Nanobody mutants against alpha-ribazole phosphatase

The target was alpha-ribazole phosphatase: MTQNATPAGATTILLIRHGETAWNAERRLQGHLDIALNAEGERQAAALGAALAGERIDLVVSSDLARARQTAEAIVRARGPHGIDRPGPQRDPQLRERCYGGFEGLLYSEIAARFPLEFAAWQARNVDAVLPPGKNQGETFRSFYERATKAILGHAARHPGQTLALVAHGGVLECAYRAALGLPLETPRDFKVHNASINRFVVEQGCLTLVSWGEIGHLRQTALDDLP

The starting nanobody, numbered sequentially along its chain, was: EVQLVESGGGLVQPGRSLTLSCAASGFTISGNVMGWYRQAPGKQRELVAAILEDNAQYADSVKGRFTISRDNAKNSIYLQMNSLRPEDTALYYCALFGVEDGFYDGDGKVYWGQGTQVTVSS

Every structure and binding outcome described here was computed rather than measured.

The first mutant carried Asp107Glu in the nanobody's CDR3 loop, where aspartate only grazed the target's Pro188 and Arg189. The mutation was predicted to boost binding and entered the parent sequence. Glutamate offered the same charge with more reach, but it met those residues just as lightly, so the contacts did not explain the gain.

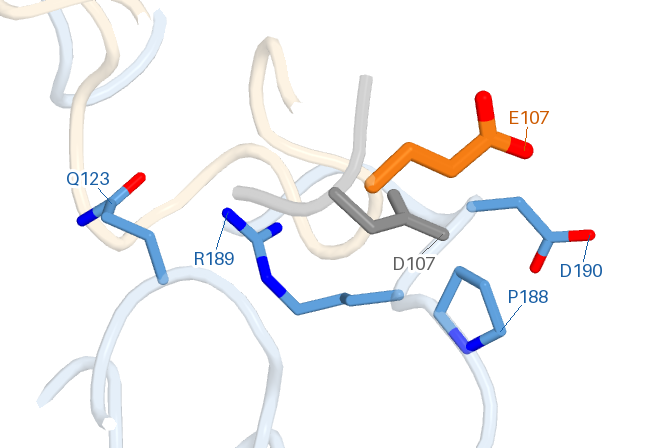
Asp107Glu near target Pro188 and Arg189, with the old side chain gray, the new one orange and target residues blue. Dashes in these pictures mark polar contacts in a single prediction; a bond that most other predictions lack is treated as absent in the text.

Phe97Leu changed a CDR3 residue whose ring lay against the target's helical Phe119, Ala120 and Gln123. Predicted binding was far weaker, and Phe97 stayed. No reliable bound arrangement emerged. Leucine is also hydrophobic, so the loss suggested that this patch needed the size or flat face of the ring.

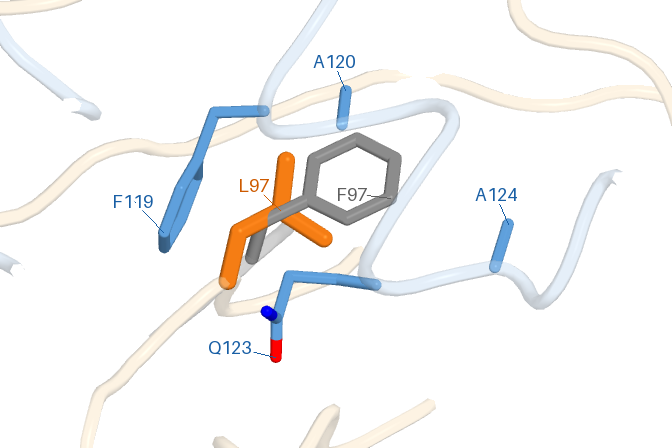
Phe97Leu beside target Phe119, Ala120, Gln123 and Ala124.

Next came Asn55Val+Tyr104Ser. In CDR2, Asn55 hydrogen-bonded to the backbone of target Ala113 and rested on Pro116, while Tyr104 in CDR3 had no consistent partner. The pair underperformed badly in silico and was dropped. It could not be placed on the target with confidence. Valine's side chain cannot form hydrogen bonds, a plausible cause, although neither mutation was tried alone.

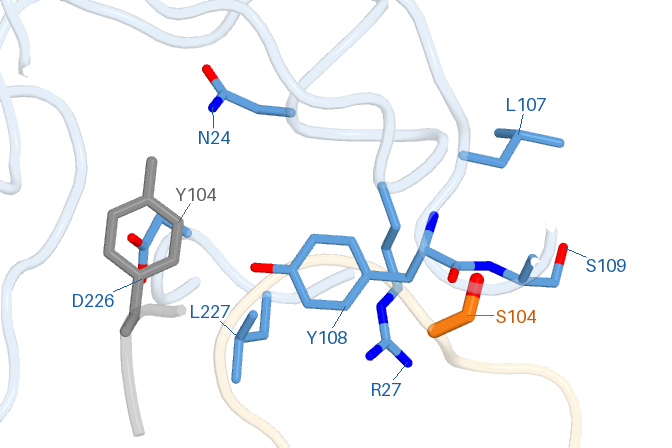
Tyr104Ser, overlaid on the parent's pose, near target Arg27, Tyr108 and Ser109.

Gln57Leu replaced a CDR2 glutamine that hydrogen-bonded to the backbone of target Arg114 and touched Pro116. This mutant was expected to be a much weaker binder and was set aside. It gave no dependable model of the complex. Leucine has similar bulk but no amide, which pointed to the lost hydrogen bond.

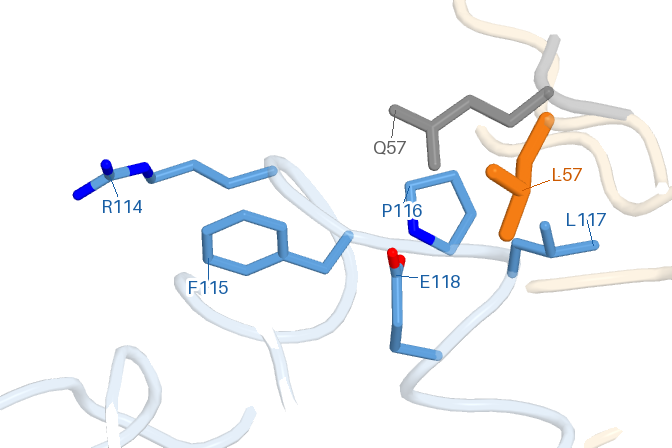
Gln57Leu, overlaid on the parent's pose, beside target Arg114, Pro116 and Leu117.

Phe103Asp+Tyr104Gln exchanged neighboring CDR3 aromatics for smaller polar residues. Phe103 had leaned on target Tyr108, whereas Tyr104 lacked a lasting contact. The mutant outperformed in silico and became the parent sequence. Neither new residue engaged the target steadily, but the nanobody's Gln57 now packed against target Leu117, and its Val99 against target Phe119. The binder may have settled better onto the helix, though this comparison could not divide the credit between the mutations.

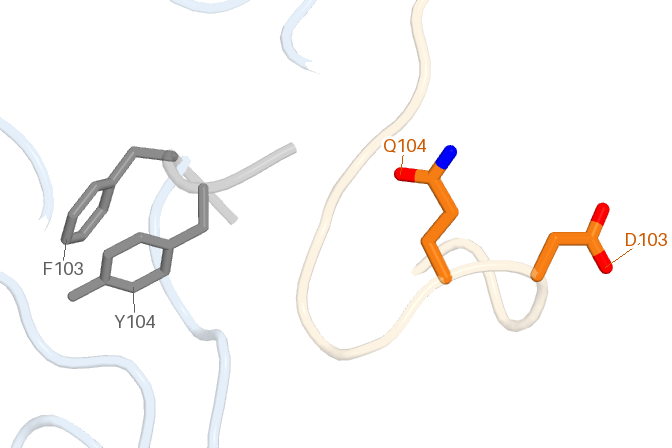
Phe103Asp+Tyr104Gln, with the previous binder superimposed on the new pose.

In Gln57Tyr+Gly108Leu, both side chains grew. Gln57 had hydrogen-bonded to the target backbone at Arg114 and Leu117 and lain against Pro116 and Leu117; Gly108 in CDR3 just brushed target Gln123. The combination was predicted to be severely damaging and was discarded. No convincing complex formed. Losing the amide, crowding the interface or restricting a flexible glycine position could each have been responsible.

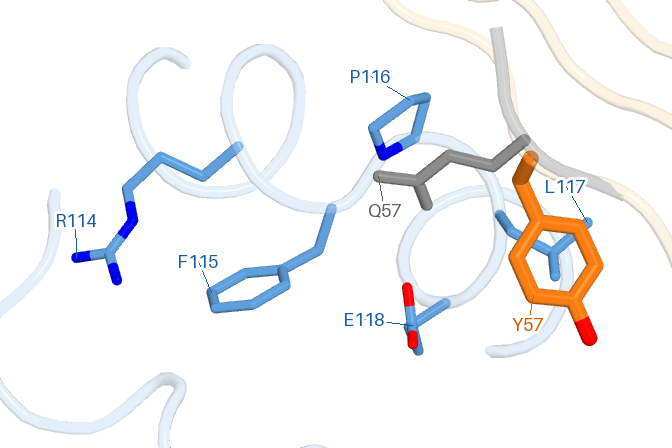
Gln57Tyr, overlaid on the parent's pose, with target Arg114 through Glu118.

Gln104Tyr restored the CDR3 tyrosine while keeping Asp103. The glutamine had no regular contact with the target. Predicted binding was weaker, so Gln104 remained. Tyrosine found no steady partner either, although the nanobody's Asp105 gained packing and a salt bridge with target Lys192. These contacts did not account for the decline, but the reversal suggested that Gln104 had contributed to the earlier pair's advantage.

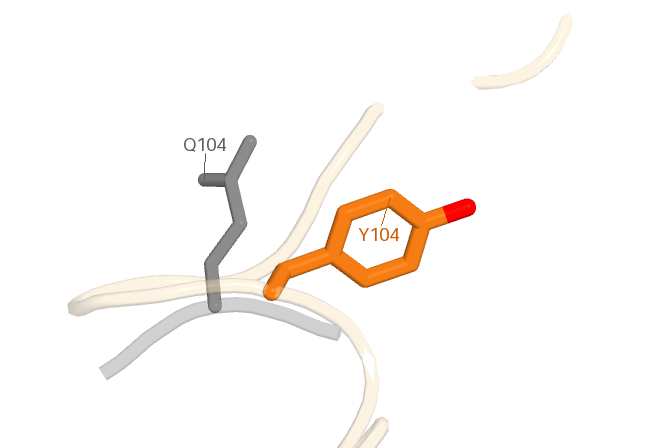
Gln104Tyr, with no target residue near enough to be drawn.

Phe97Pro removed the ring that now covered target Phe119, Ala120, Gln123 and Ala124. It was predicted to diminish binding greatly and was not kept. The nanobody's position on the target became uncertain. Proline may have distorted the base of CDR3, but the simplest explanation, shared with leucine, was the missing aromatic surface.

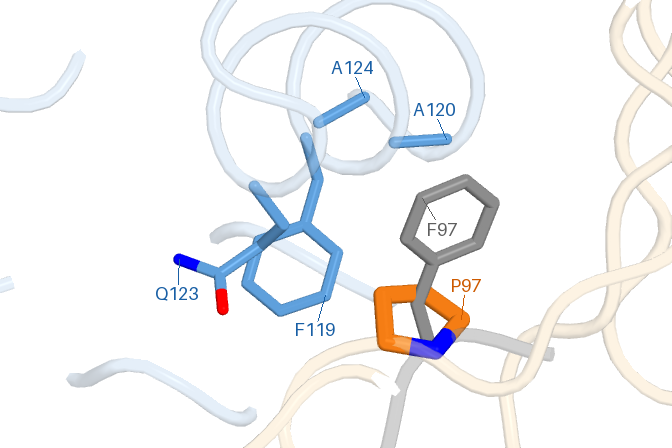
Phe97Pro facing target Phe119, Ala120, Gln123 and Ala124.

Leu52Tyr altered a CDR2 residue seated on the target's Ala112 and Ala113. The mutant was expected to be a far stronger binder and took over as the parent sequence. Tyrosine sat on the same alanines, while the nanobody's Val33 lost a contact with target Pro116. Alanines leave a helix surface fairly flat, and a broad ring probably covered it better than branched leucine did.

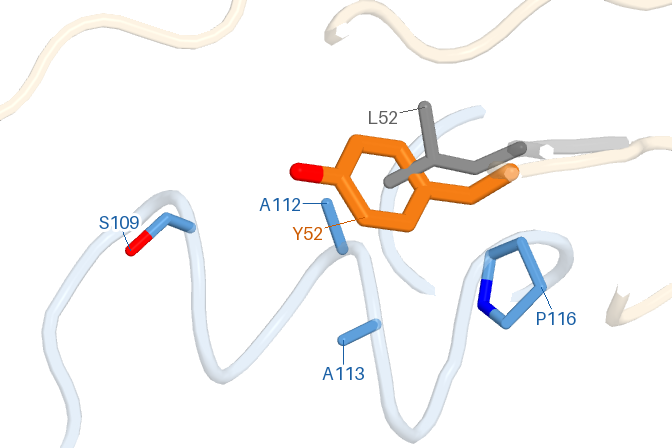
Leu52Tyr with target Ser109, Ala112, Ala113 and Pro116.

Gln104Tyr was then tried in this background, where the glutamine skimmed target Leu224, Asp225 and Asp226. It underperformed in silico, leaving the parent sequence unchanged. The backbone of Tyr104 hydrogen-bonded to target Tyr108, and the nanobody's Val33 regained target Pro116. Nothing in those added contacts explained the loss.

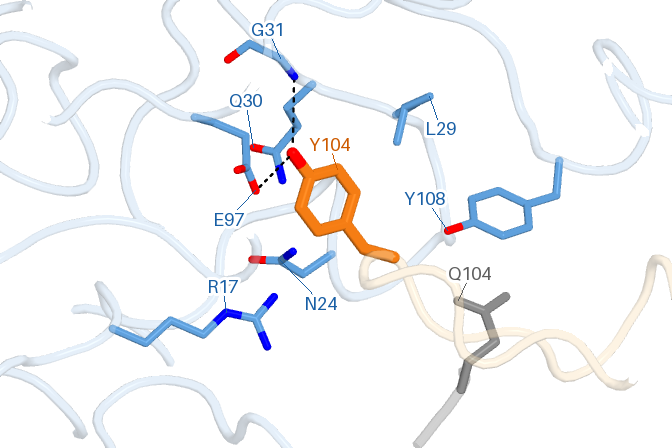
Gln104Tyr near target Arg17, Leu29 and Tyr108, with the parent superimposed on the new pose.

Val33Ile+Ile51Met spanned CDR1 and CDR2. Val33 had nestled against target Ala112 and Phe119, and Ile51 scarcely reached target Pro116. Predicted binding was much weaker, and both mutations were left behind. Ile33 added Pro116 to valine's partners, and Met51 made no stable contact. The nanobody's Glu107 gained a hydrogen bond to the backbone of target Arg189, but Gln57 lost its bond to that of target Leu117. Extra bulk at position 33 or repacking around position 51 may have displaced CDR2.

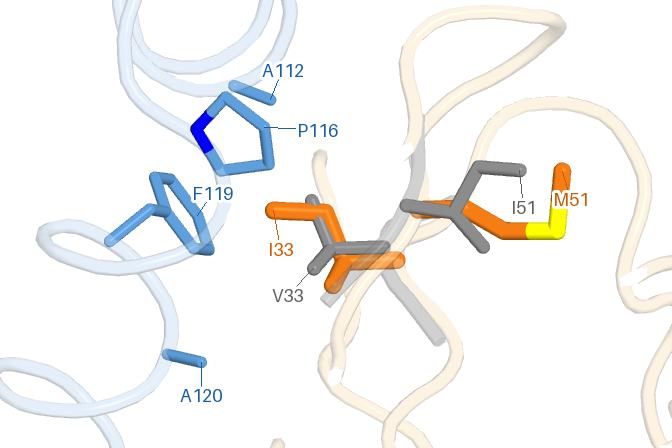
Val33Ile+Ile51Met beside target Ala112, Pro116, Phe119 and Ala120.

Asp105Gln neutralized a CDR3 residue that formed a salt bridge with target Lys192. The mutation was predicted to be tolerated, with binding about unchanged, and the parent sequence kept Asp105. Gln105 hydrogen-bonded through its backbone to target Arg189 and touched Val193. Either these contacts compensated or the salt bridge was worth little, as is common for charge pairs exposed to water.

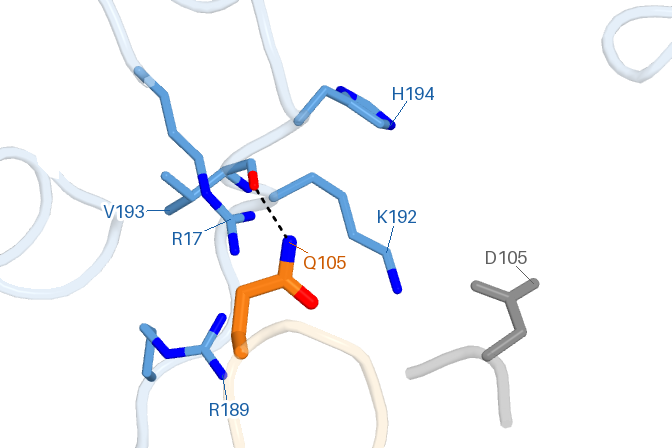
Asp105Gln near target Arg189, Lys192 and Val193, with the parent superimposed on the new pose.

Gln57Asn kept the amide but shortened the side chain by one carbon. Glutamine had rested on target Pro116 and hydrogen-bonded to the Leu117 backbone. The mutant underperformed by a wide margin in silico and was rejected. Asn57 touched Leu117 without that bond, and the nanobody's Val99 lost its packing against target Ser109 and Ala112. The amide apparently needed glutamine's length to reach the backbone.

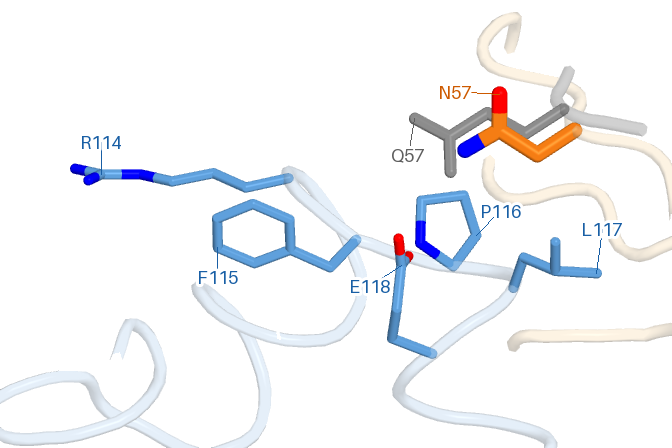
Gln57Asn alongside target Arg114, Pro116 and Leu117.

Gln57Leu+Asp101Met put hydrophobic residues in place of that same glutamine and of a CDR3 aspartate with no persistent target contact. The pair was predicted to diminish binding sharply and was not carried forward. No trustworthy binding position was found. Because Gln57Leu alone had behaved this way in an earlier parent, it was probably sufficient here, leaving the effect of Asp101Met unknown.

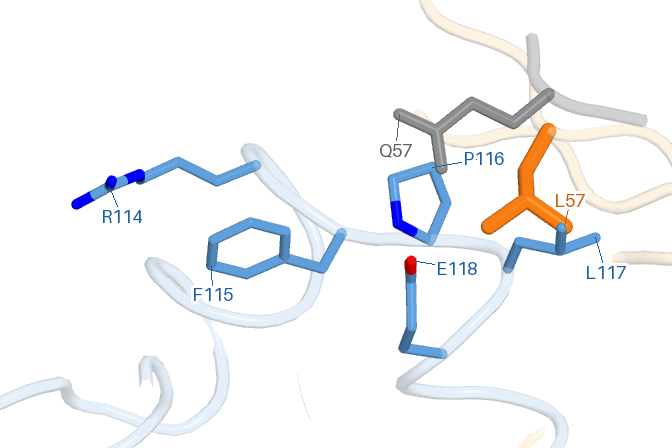
Gln57Leu from the double mutant, overlaid on the parent's pose, near target Pro116 and Leu117.

Phe97Arg introduced a positive charge where the ring met target Phe119, Ala120, Gln123 and Ala124. It was predicted to be highly damaging, so phenylalanine was retained. The model offered no credible complex. Like leucine and proline, arginine lacked the aromatic ring, and burying its charge on a largely nonpolar patch probably carried a further cost.

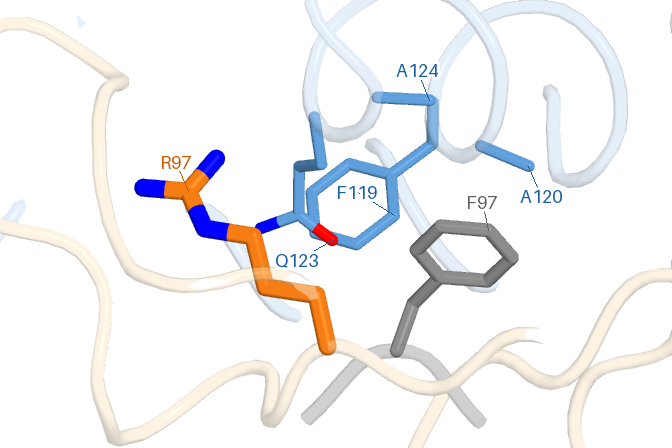
Phe97Arg next to target Phe119, Ala120, Gln123 and Ala124.

Gln104Tyr+Glu107Asp returned two CDR3 positions to their starting residues. Gln104 had lightly touched target Leu224 through Asp226, and Glu107 had grazed target Arg189. The mutant was expected to be a weaker binder, and the parent sequence stood. Tyr104 now lay among target Arg17, Gly170, Gly171, Glu174, Arg189 and Val193, hydrogen-bonding to Glu174 and Arg189. Asp107 packed against Arg189 and formed a salt bridge with it. The nanobody's Asp105 reached target Leu29, while its Val99 lost target Ala112. The rearranged loop may have compromised the hold on the helix, but Tyr104 had also underperformed without that loss, so the cause remained unclear.

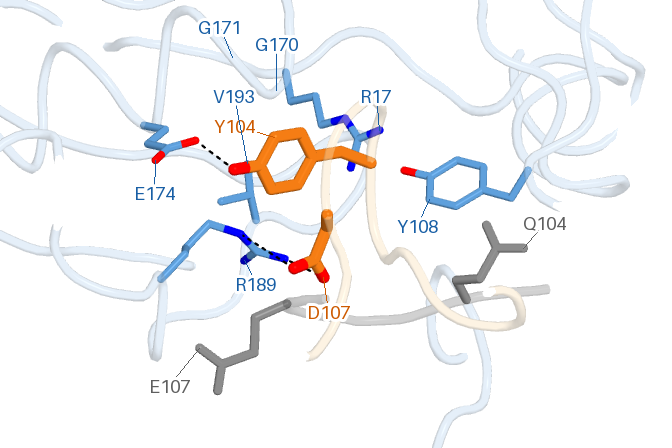
Gln104Tyr+Glu107Asp near target Arg17, Glu174, Arg189 and Val193, with the parent superimposed on the new pose.

Asp105Asn swapped the aspartate paired with target Lys192 for a neutral residue of similar shape. Predicted binding was essentially the same, and the mutation was not adopted. Asn105 hydrogen-bonded through its own backbone to Lys192 and also bonded to the backbone of target Asp225, while the nanobody's Val33 picked up target Pro116. Together with Asp105Gln, this implied that the negative charge was dispensable.

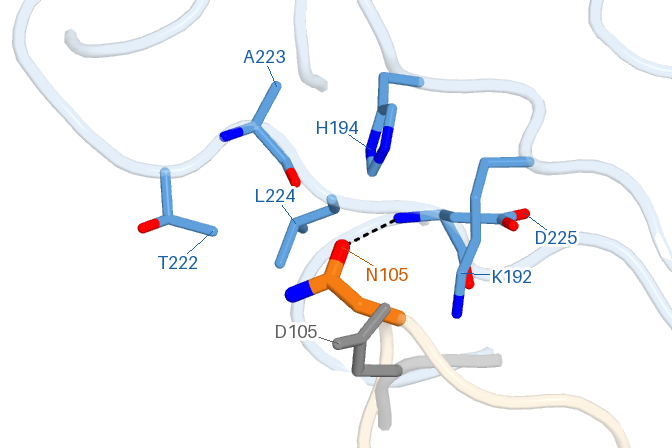
Asp105Asn with target Lys192, His194, Leu224 and Asp225.

The best design overall carried Leu52Tyr+Phe103Asp+Tyr104Gln+Asp107Glu, had a confidently modelled interface and was expected to be a far stronger binder than the start. Its sequence was: EVQLVESGGGLVQPGRSLTLSCAASGFTISGNVMGWYRQAPGKQRELVAAIYEDNAQYADSVKGRFTISRDNAKNSIYLQMNSLRPEDTALYYCALFGVEDGDQDGEGKVYWGQGTQVTVSS

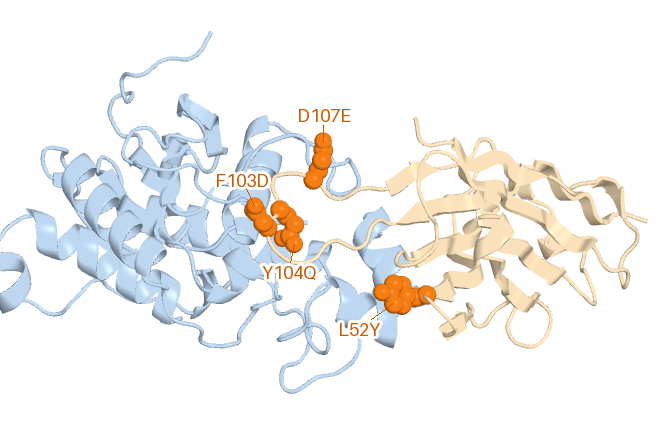
The final complex, with the target pale blue, the nanobody pale orange and side chains that differ from the start as orange spheres.

The predictions favored a close fit to the target's mostly helical, alanine-rich stretch from Tyr108 to Ala124. Aromatic rings suited two nanobody positions: Tyr52 over target Ala112 and Ala113, and Phe97 over target Phe119, Ala120, Gln123 and Ala124. The nanobody's Val33, Ala50, Val99 and Val110, with framework Leu47 and Trp112, supplied the surrounding nonpolar packing. Its Tyr37, Asn55 and Gln57 hydrogen-bonded to the target backbone at Ala120, Ala113 and Leu117, respectively, and position 57 appeared to need both the amide and the length of glutamine.

In the middle of CDR3, the predictions preferred glutamine to tyrosine at 104 and glutamate to aspartate at 107, and accepted aspartate, asparagine or glutamine at 105. Extra contacts from this segment were no guide to stronger predicted binding. The models argued most clearly against replacing Phe97 or Gln57 and, on the weaker evidence of paired mutations, against removing the amide at 55 or disturbing the fit at 33 and 51.